Side-chain substitutions in a minibinder against a YdhG-like protein

The target was a YdhG-like domain-containing protein from Ornithinimicrobiaceae, possibly represented here by a single domain.

Target sequence: MAQGEAVTAYLDSLPPTARERVELIRARVHATAPGLGEKISYGILTFTLDGRTVCYTAGYARHVAVYPLPDVSGDPDLAERMAPYVSGRGTLKFPHGAALPLDLVGDVAAAHLARLRGAGTA

Starting design, a 67-residue minibinder: SAEEDSRRIAEAIEFMLEEVPLREGRFSGEARRAYSRLENELVAFLYNPGLSRPLLEAFDALLAAIN

Co-folded model of the target and the binder:
């Protein structure tokens, strides 16, 4: 299955609220930088840059999620802003009953992109 | 097989993110330790996808512990 068809099939499989929120996350992540790709890995929506994984998002009955937590060692403000949404050790969880903090989502994606660019300097 | 491993990883992700937090308070000490291991393995795997065996072993261990 082509990657665009797989992404469409994934979105079509979601409950309406989850689909809407995953699409908002999707749009916000793509707005973070040009040239990002998409695929489905392990049943969840995966954002890529030059074949490298940037981060993941998934929709469920009662929440949407972004994975994994970014490295925030140089950004204590982002760490503080993420804290209310951290679930376990690696997940940002956004319940459907609350507003979706898209500015935070964009900053999380940007942190992942910075990680990938920093890894390329060695 | 790669297809079966991919399905099992997806199952582990769903278990961690849709259901396991709801049941976390009912875990015994052994199940709670298995949960923490699965959590660590999932984060490590998603950061740098590679061999799935440690993640799947952690998932199997949790399922056995909560049986």
């Amino acid at each position: 299955m082509a990657q665009g068809e797989a992404v469409t099939a994934y979105l079509d499989s979601l409950p309406p609220t989850a689909r809407e929120r995953v699409e908002l996350i999707r749009a916000r992540v793509h707005a973070t930088a040009p040239g990002l790709g998409e695929k489905i890995s392990y049943g969840i929506l995966t954002f890529t840059l030059d074949g490298r994984t940037v981060c993941y998002t998934a929709g469920y009955a009662r929440h949407v999620a972004v994975y994994p937590l970014p490295d925030v060692s140089g950004d204590p403000d982002l760490a503080e802003r993420m804290a209310p949404y951290v679930s376990g050790r690696g997940t940002l969880k956004f319940p459907h009953g609350a507003a979706l903090p898209l500015d935070l989502v964009g900053d999380v994606a940007a942190a992942h992109l910075a990680r990938l660019r920093g890894a390329g300097t060695a | 097989s790669a297809e079966e491993d991919s399905r099992r990883i997806a199952e582990a992700i769903e278990f961690m993110l849709e259901e396991v937090p709801l049941r976390e308070g009912r875990f015994s000490g052994e199940a709670r330790r298995a949960y923490s291991r699965l959590e660590n393995e999932l984060v490590a795997f998603l950061y740098n996808p590679g061999l799935s065996r440690p993640l799947l072993e952690a998932f199997d261990a949790l399922l056995a512990a909560i049986n």

No binding was measured: every outcome came from a computed assessment of the interface, and the structures were predictions too.

The starting design rested on the target through two of its three helices. On helix 1, binder I9, A10 and I13 gathered around the target's loop residue Y42, while binder L17 lay against target Y60, Y67 and T91. On helix 2, binder E39 and N40 met the target loop carrying R89, and binder F45 joined the group around Y42. Binder L46 covered the target's strand residues Y56 and Y67, and binder Y47 reached target P68, L69 and R115.

Round 1. E39F lowered predicted affinity relative to the starting design. The binder's glutamate had rested against target G88 and R89 and hydrogen-bonded to the R89 backbone. A phenylalanine side chain cannot make that bond, a plausible cause, although the variant could not be placed reliably on the target.

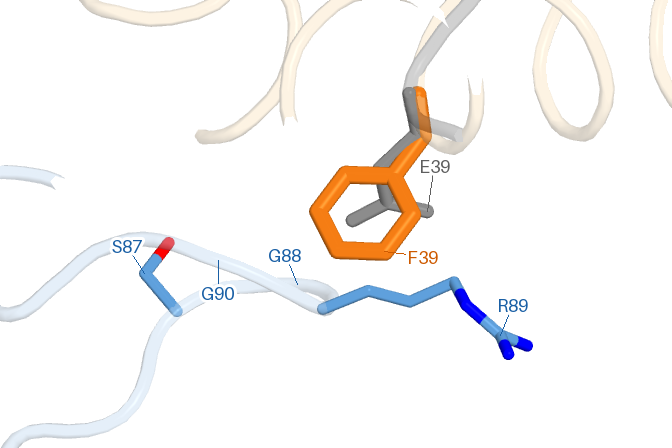
E39F overlaid on the earlier pose near target S87 to G90, with the old side chain gray, the new one orange and target residues blue. Dashes in these pictures mark polar contacts in a single prediction; a bond that most other predictions lack is treated as absent in the text.

Round 2. E39H also underperformed the starting design in silico, and its binding mode was uncertain. Histidine can form hydrogen bonds, so polarity alone seemed insufficient. Glutamate's flexible shape, or its negative charge beside target R89, may have mattered.

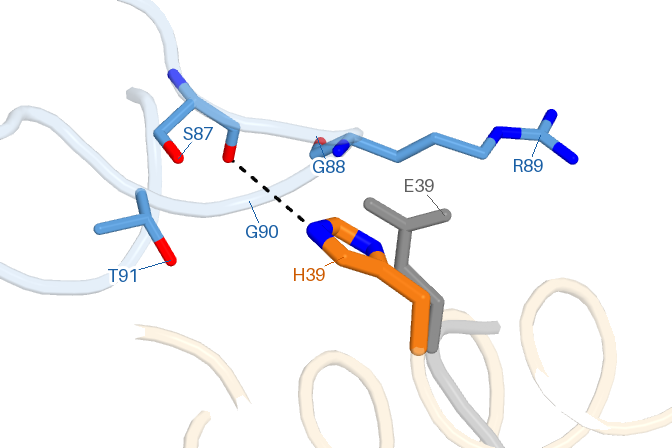
E39H beside target residues S87 to T91.

Round 3. A10H/E39W/P49F brought a predicted loss. Binder A10 had sat against target Y42, and binder P49 had grazed target Y42 and Y56. No dependable pose emerged. Another ring replacing binder E39 fitted the earlier pattern, but any of the three larger side chains could have contributed.

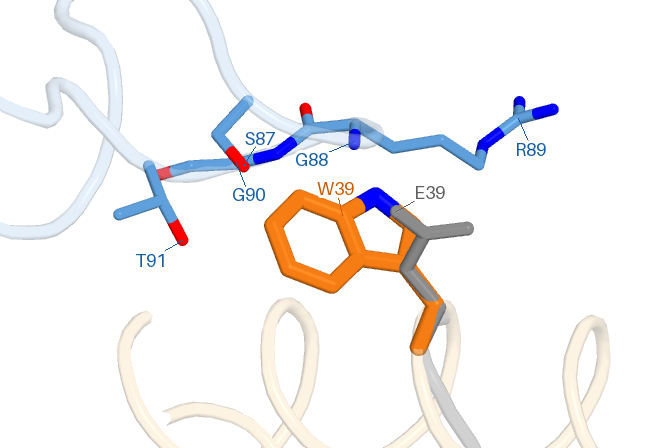
E39W overlaid on the earlier pose, with target S87 to T91.

Round 4. With L46H, predicted affinity fell. The binder's leucine had lain against the rings of target Y56 and Y67, a surface likely to suit a nonpolar partner better than a polar imidazole. The histidine's own contacts could not be established.

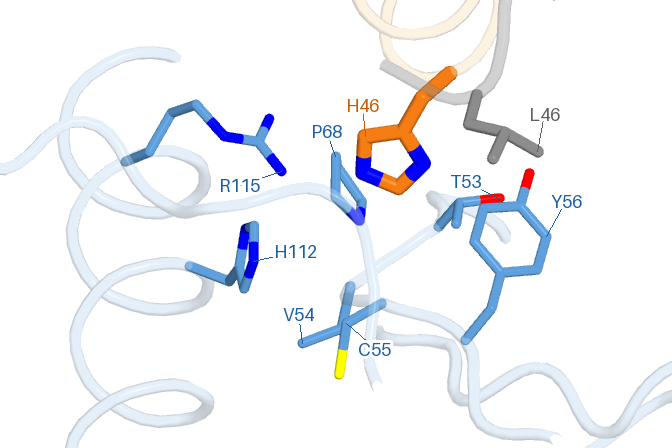
L46H with target residues including C55, Y56, P68 and R115.

Round 5. Predicted affinity was lower for S6M/E18D/P21V, so the starting design remained the running best. Binder E18 had leaned on target Y60, while binder S6 and P21 only brushed target Y42 and K93, respectively. The shorter aspartate may have lost its reach, but without a trustworthy pose the cause stayed open.

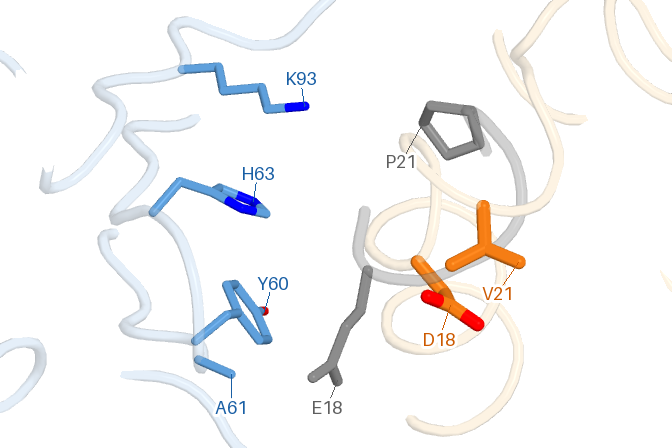
E18D and P21V near target Y60, A61, H63 and K93.

Round 6. S6E/L46F produced a large predicted gain and became the running best. Binder E6 settled against target Y42, which serine had hardly reached. Binder F46 contacted target T53, C55, Y56 and P68, where leucine had met Y56 and Y67. Elsewhere, binder E19 gained a hydrogen bond to target S87 and a salt bridge to K93, while binder Y47 lost its contact with target P68. A broad nonpolar ring plausibly suited the strand surface, though neither substitution was tested alone.

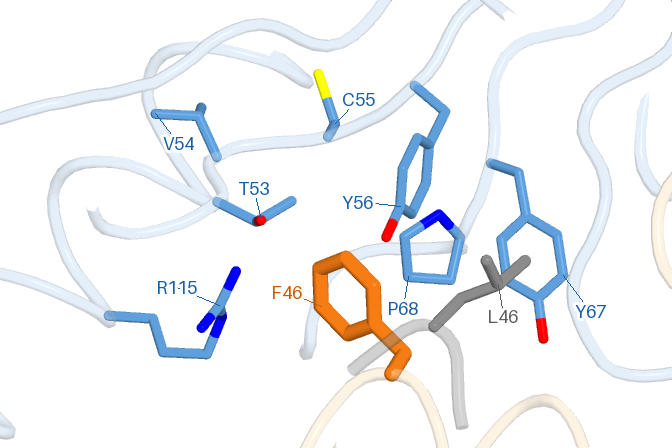
L46F among target T53 to Y56, Y67, P68 and R115.

Round 7. L17G raised predicted affinity and was carried forward. The binder's leucine had contacted target Y60, A65 and Y67, with a backbone hydrogen bond to H63, whereas glycine only skimmed Y60 and H63. The pose shifted: binder I13 reached target I44, and binder E6 and E18 hydrogen-bonded to the backbones of target Y42 and A61, respectively. Binder E19 lost its recent polar contacts, and binder E39 its hydrogen bond. Removing bulk may have let the helix settle more favorably overall.

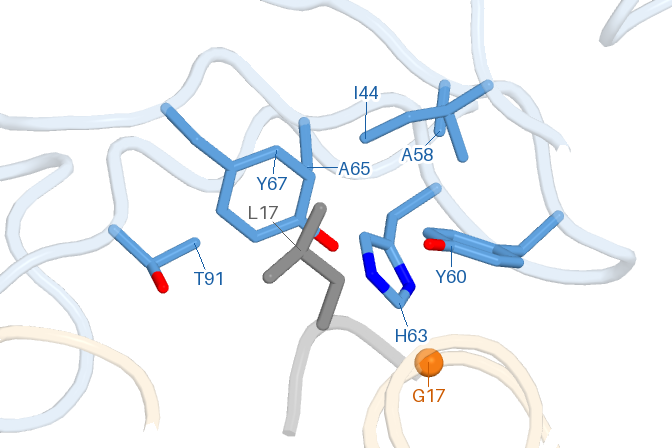
L17G with target residues including I44, Y60, H63, A65 and Y67.

Round 8. Predicted affinity fell sharply with E6I/E39Y/F45L, and no reliable pose was found. In the running best, binder E6 and F45 had both contacted target Y42, and binder E39 had touched target G88. The variant removed two carboxylates and an aromatic contact at once, so the loss could not be assigned to one substitution.

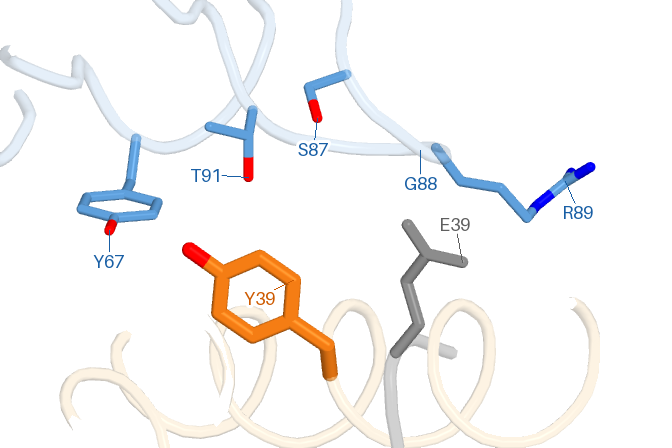
E39Y overlaid on the earlier pose, near target Y67, S87 to R89 and T91.

Round 9. N40R/F59W/L62F outperformed the running best in silico and replaced it. Binder R40 lay against target R89 as asparagine had, despite bringing like charges together. Binder S36 gained a hydrogen bond to that same arginine, and binder E39 and L22 gained contacts with target R89 and R62, respectively. W59 and F62, on binder helix 3, made no lasting target contact, so any contribution from them was probably indirect, perhaps through packing within the bundle.

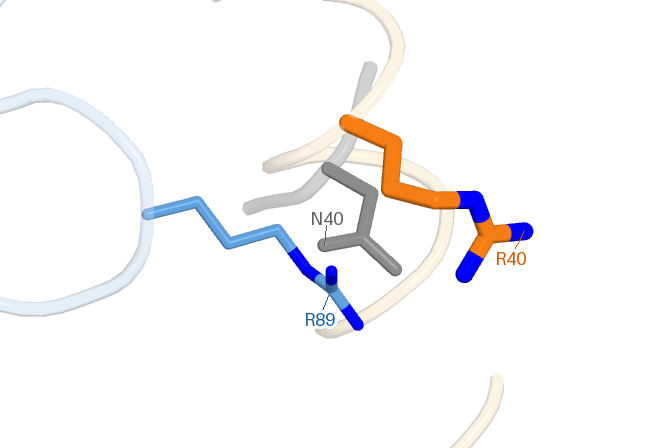
N40R beside target R89.

Round 10. G17Y/F46W/Y47W gave a predicted loss. Binder Y17 added contacts with target Y60 and Y67 and a hydrogen bond to T91. However, binder positions 13 and 46 both lost touch with target I44, and binder W47 lacked tyrosine's hydrogen bond to the target L69 backbone. The larger rings may have disturbed more than they supplied.

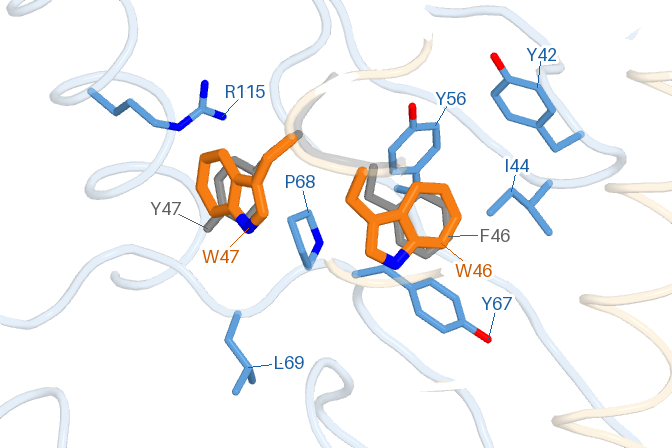
F46W and Y47W with target residues including I44, Y56, P68, L69 and R115.

Round 11. Predicted affinity rose with E14R/S52A/A61E, and all three substitutions were kept. Binder R14 only grazed target Y60, like the glutamate before it, and binder positions 52 and 61 had no persistent target contact. Binder S36 and V43 even lost interactions with target R89. The contacts did not explain this gain.

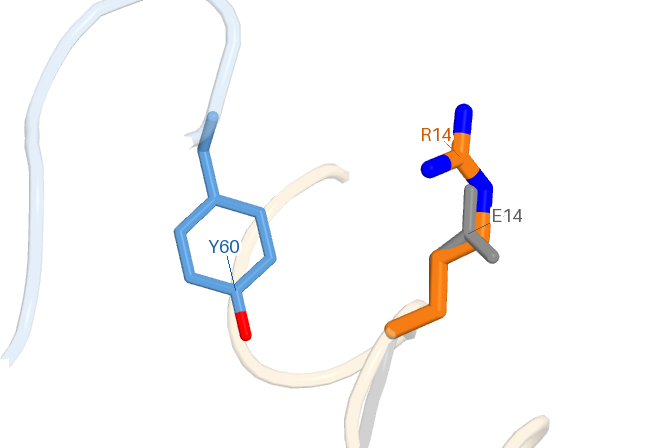
E14R near target Y60.

Round 12. E6V/P49F caused a large predicted loss. Binder V6 still touched target Y42, but binder F49 lost proline's faint contact with it, and binder F46 parted from target I44. Proline restricts a loop's shape and valine is a poor helix former, so a disturbed binder backbone was one possible explanation.

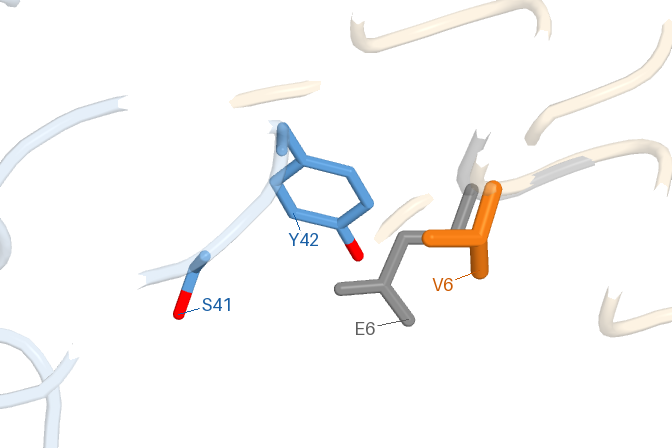
E6V beside target S41 and Y42.

Round 13. I13A lowered predicted affinity greatly. The binder's isoleucine had nestled against target I44, whereas alanine only brushed target Y42 and Y60. New interactions elsewhere, including a salt bridge from binder E19 to target K93, did not compensate. As a single substitution, this was good evidence that nonpolar bulk at binder position 13 supported the modelled interface.

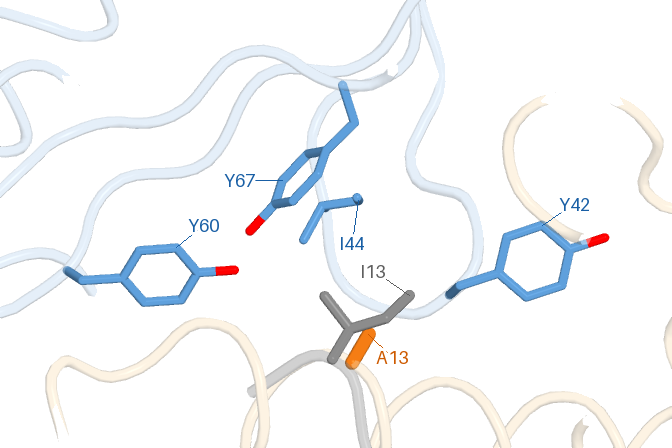
I13A among target Y42, I44, Y60 and Y67.

Round 14. F45L left predicted affinity essentially unchanged and was not kept. Leucine preserved the contact with target Y42, while binder E6 and S36 gained hydrogen bonds to target Y42 and R89, respectively. An aromatic ring therefore seemed dispensable here, which cast suspicion on the other two substitutions of round 8, although the background had since changed.

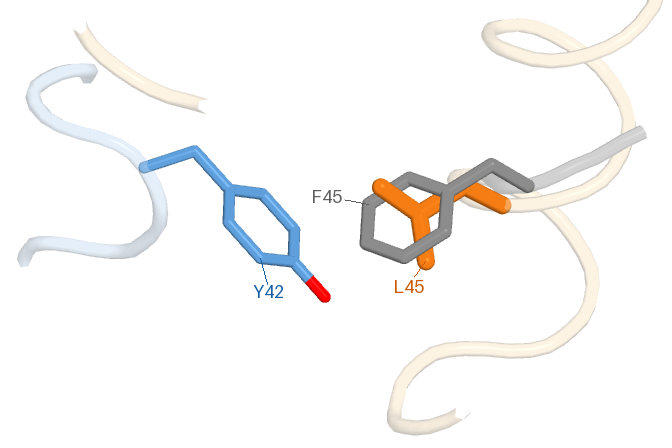
F45L beside target Y42.

Round 15. G17Y/F45Y underperformed the running best by a wide margin in silico. Binder Y17 again contacted target Y60 and Y67 and hydrogen-bonded to T91, and binder Y45 added a hydrogen bond to target Y42. These extra contacts did not account for the loss. Its overlap with round 10 suggested that bulk at binder position 17 was unfavorable, though G17Y was never isolated.

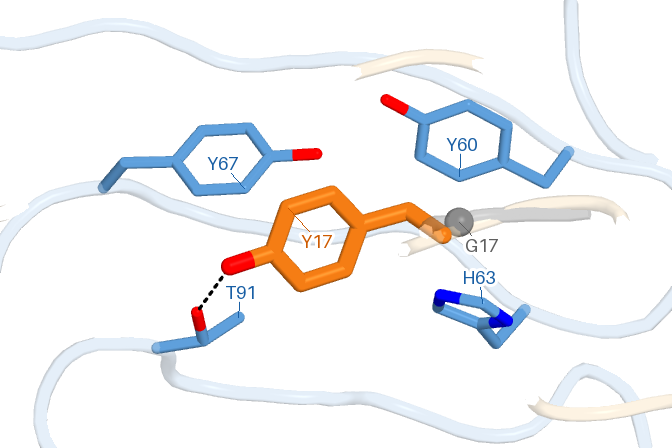
G17Y among target Y60, H63, Y67 and T91.

Round 16. For I13W/L22Q, predicted affinity was lower. Binder W13 kept the contact with target I44 and spread onto Y42, Y56 and Y67, but binder F46 lost its own contact with I44. Binder position 22 stayed at the fringe of target R62. Tryptophan may have crowded a surface that isoleucine had shared with the phenylalanine.

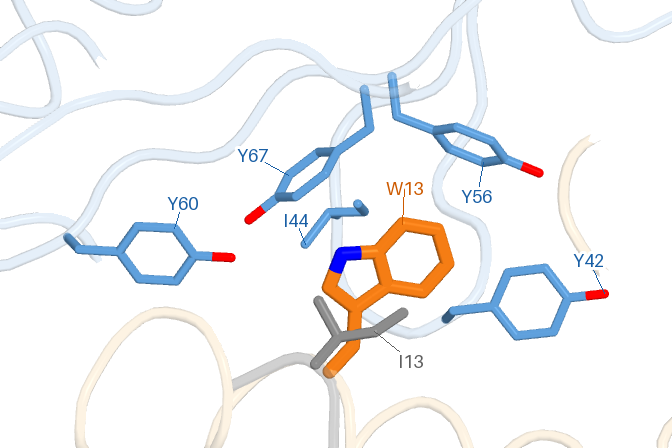
I13W among target Y42, I44, Y56, Y60 and Y67.

Round 17. E6S/L22K made no appreciable difference to predicted affinity, and the running best stood. Serine touched target Y42 as glutamate had, and lysine, like leucine, scarcely met target R62. Tolerance of the original serine hinted that L46F had supplied most of the predicted gain in round 6.

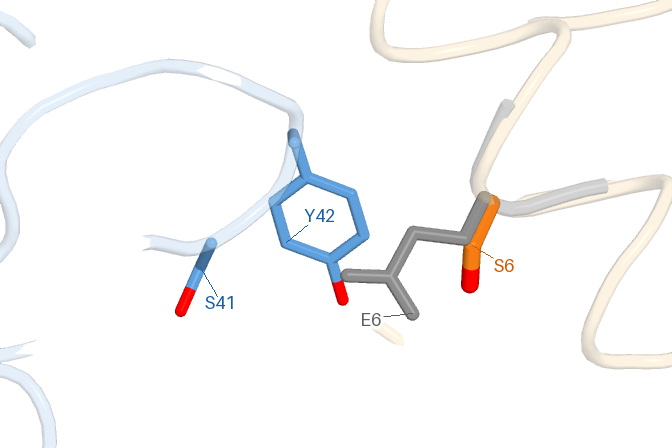
E6S beside target S41 and Y42.

Round 18. A10Q/S36Q/E39Q led to a steep predicted loss. Binder Q10 extended from target Y42 onto G43, but binder Q36 lost serine's light contact with target R89, and binder Q39 loosened from target G88. Binder Y47 also left target R115. Crowding at position 10 or the missing charge at position 39 could each have contributed.

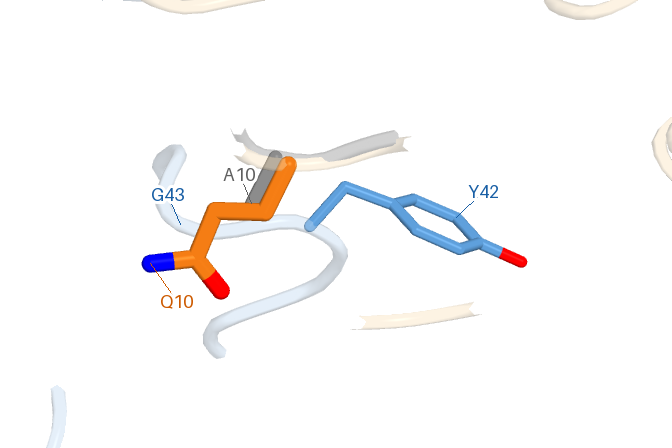
A10Q beside target Y42 and G43.

The overall best was the design from round 11, carrying S6E/E14R/L17G/N40R/L46F/S52A/F59W/A61E/L62F. Its predicted affinity was far higher than that of the starting design, and its interface was modelled with confidence.

Final sequence: SAEEDERRIAEAIRFMGEEVPLREGRFSGEARRAYSRLERELVAFFYNPGLARPLLEAWDEFLAAIN

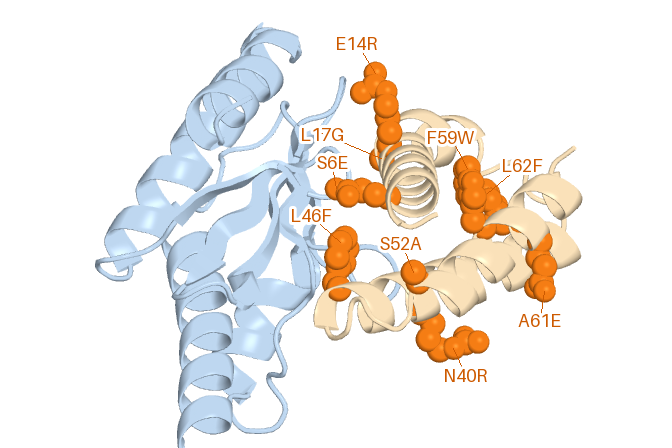
The final complex, with the target pale blue, the binder pale orange and side chains that differ from the start as orange spheres.

The predictions favored a closely fitted nonpolar center: isoleucine at binder position 13 against target I44, and phenylalanine at binder position 46 across target I44, Y56, Y67 and P68. Binder E6, I9, A10 and F45 surrounded target Y42, with serine tolerated at position 6 and leucine at 45. Binder E18 and Y47 supplied hydrogen bonds to the backbones of target A61 and L69, respectively. Glycine was preferred at binder position 17, apparently for the room it left, and glutamate at 39, beside target G88, where every variant with a replacement lost predicted affinity.

The predictions argued most directly against alanine at binder position 13, histidine at 46 and rings at 39. Tyrosine at 17, larger residues at 10, phenylalanine at 49 and tryptophan at 13, 46 or 47 also looked unfavorable, though they were tested only in combinations. Overall, the predictions favored side chains that fitted alongside their neighbors over those that simply touched more of the target.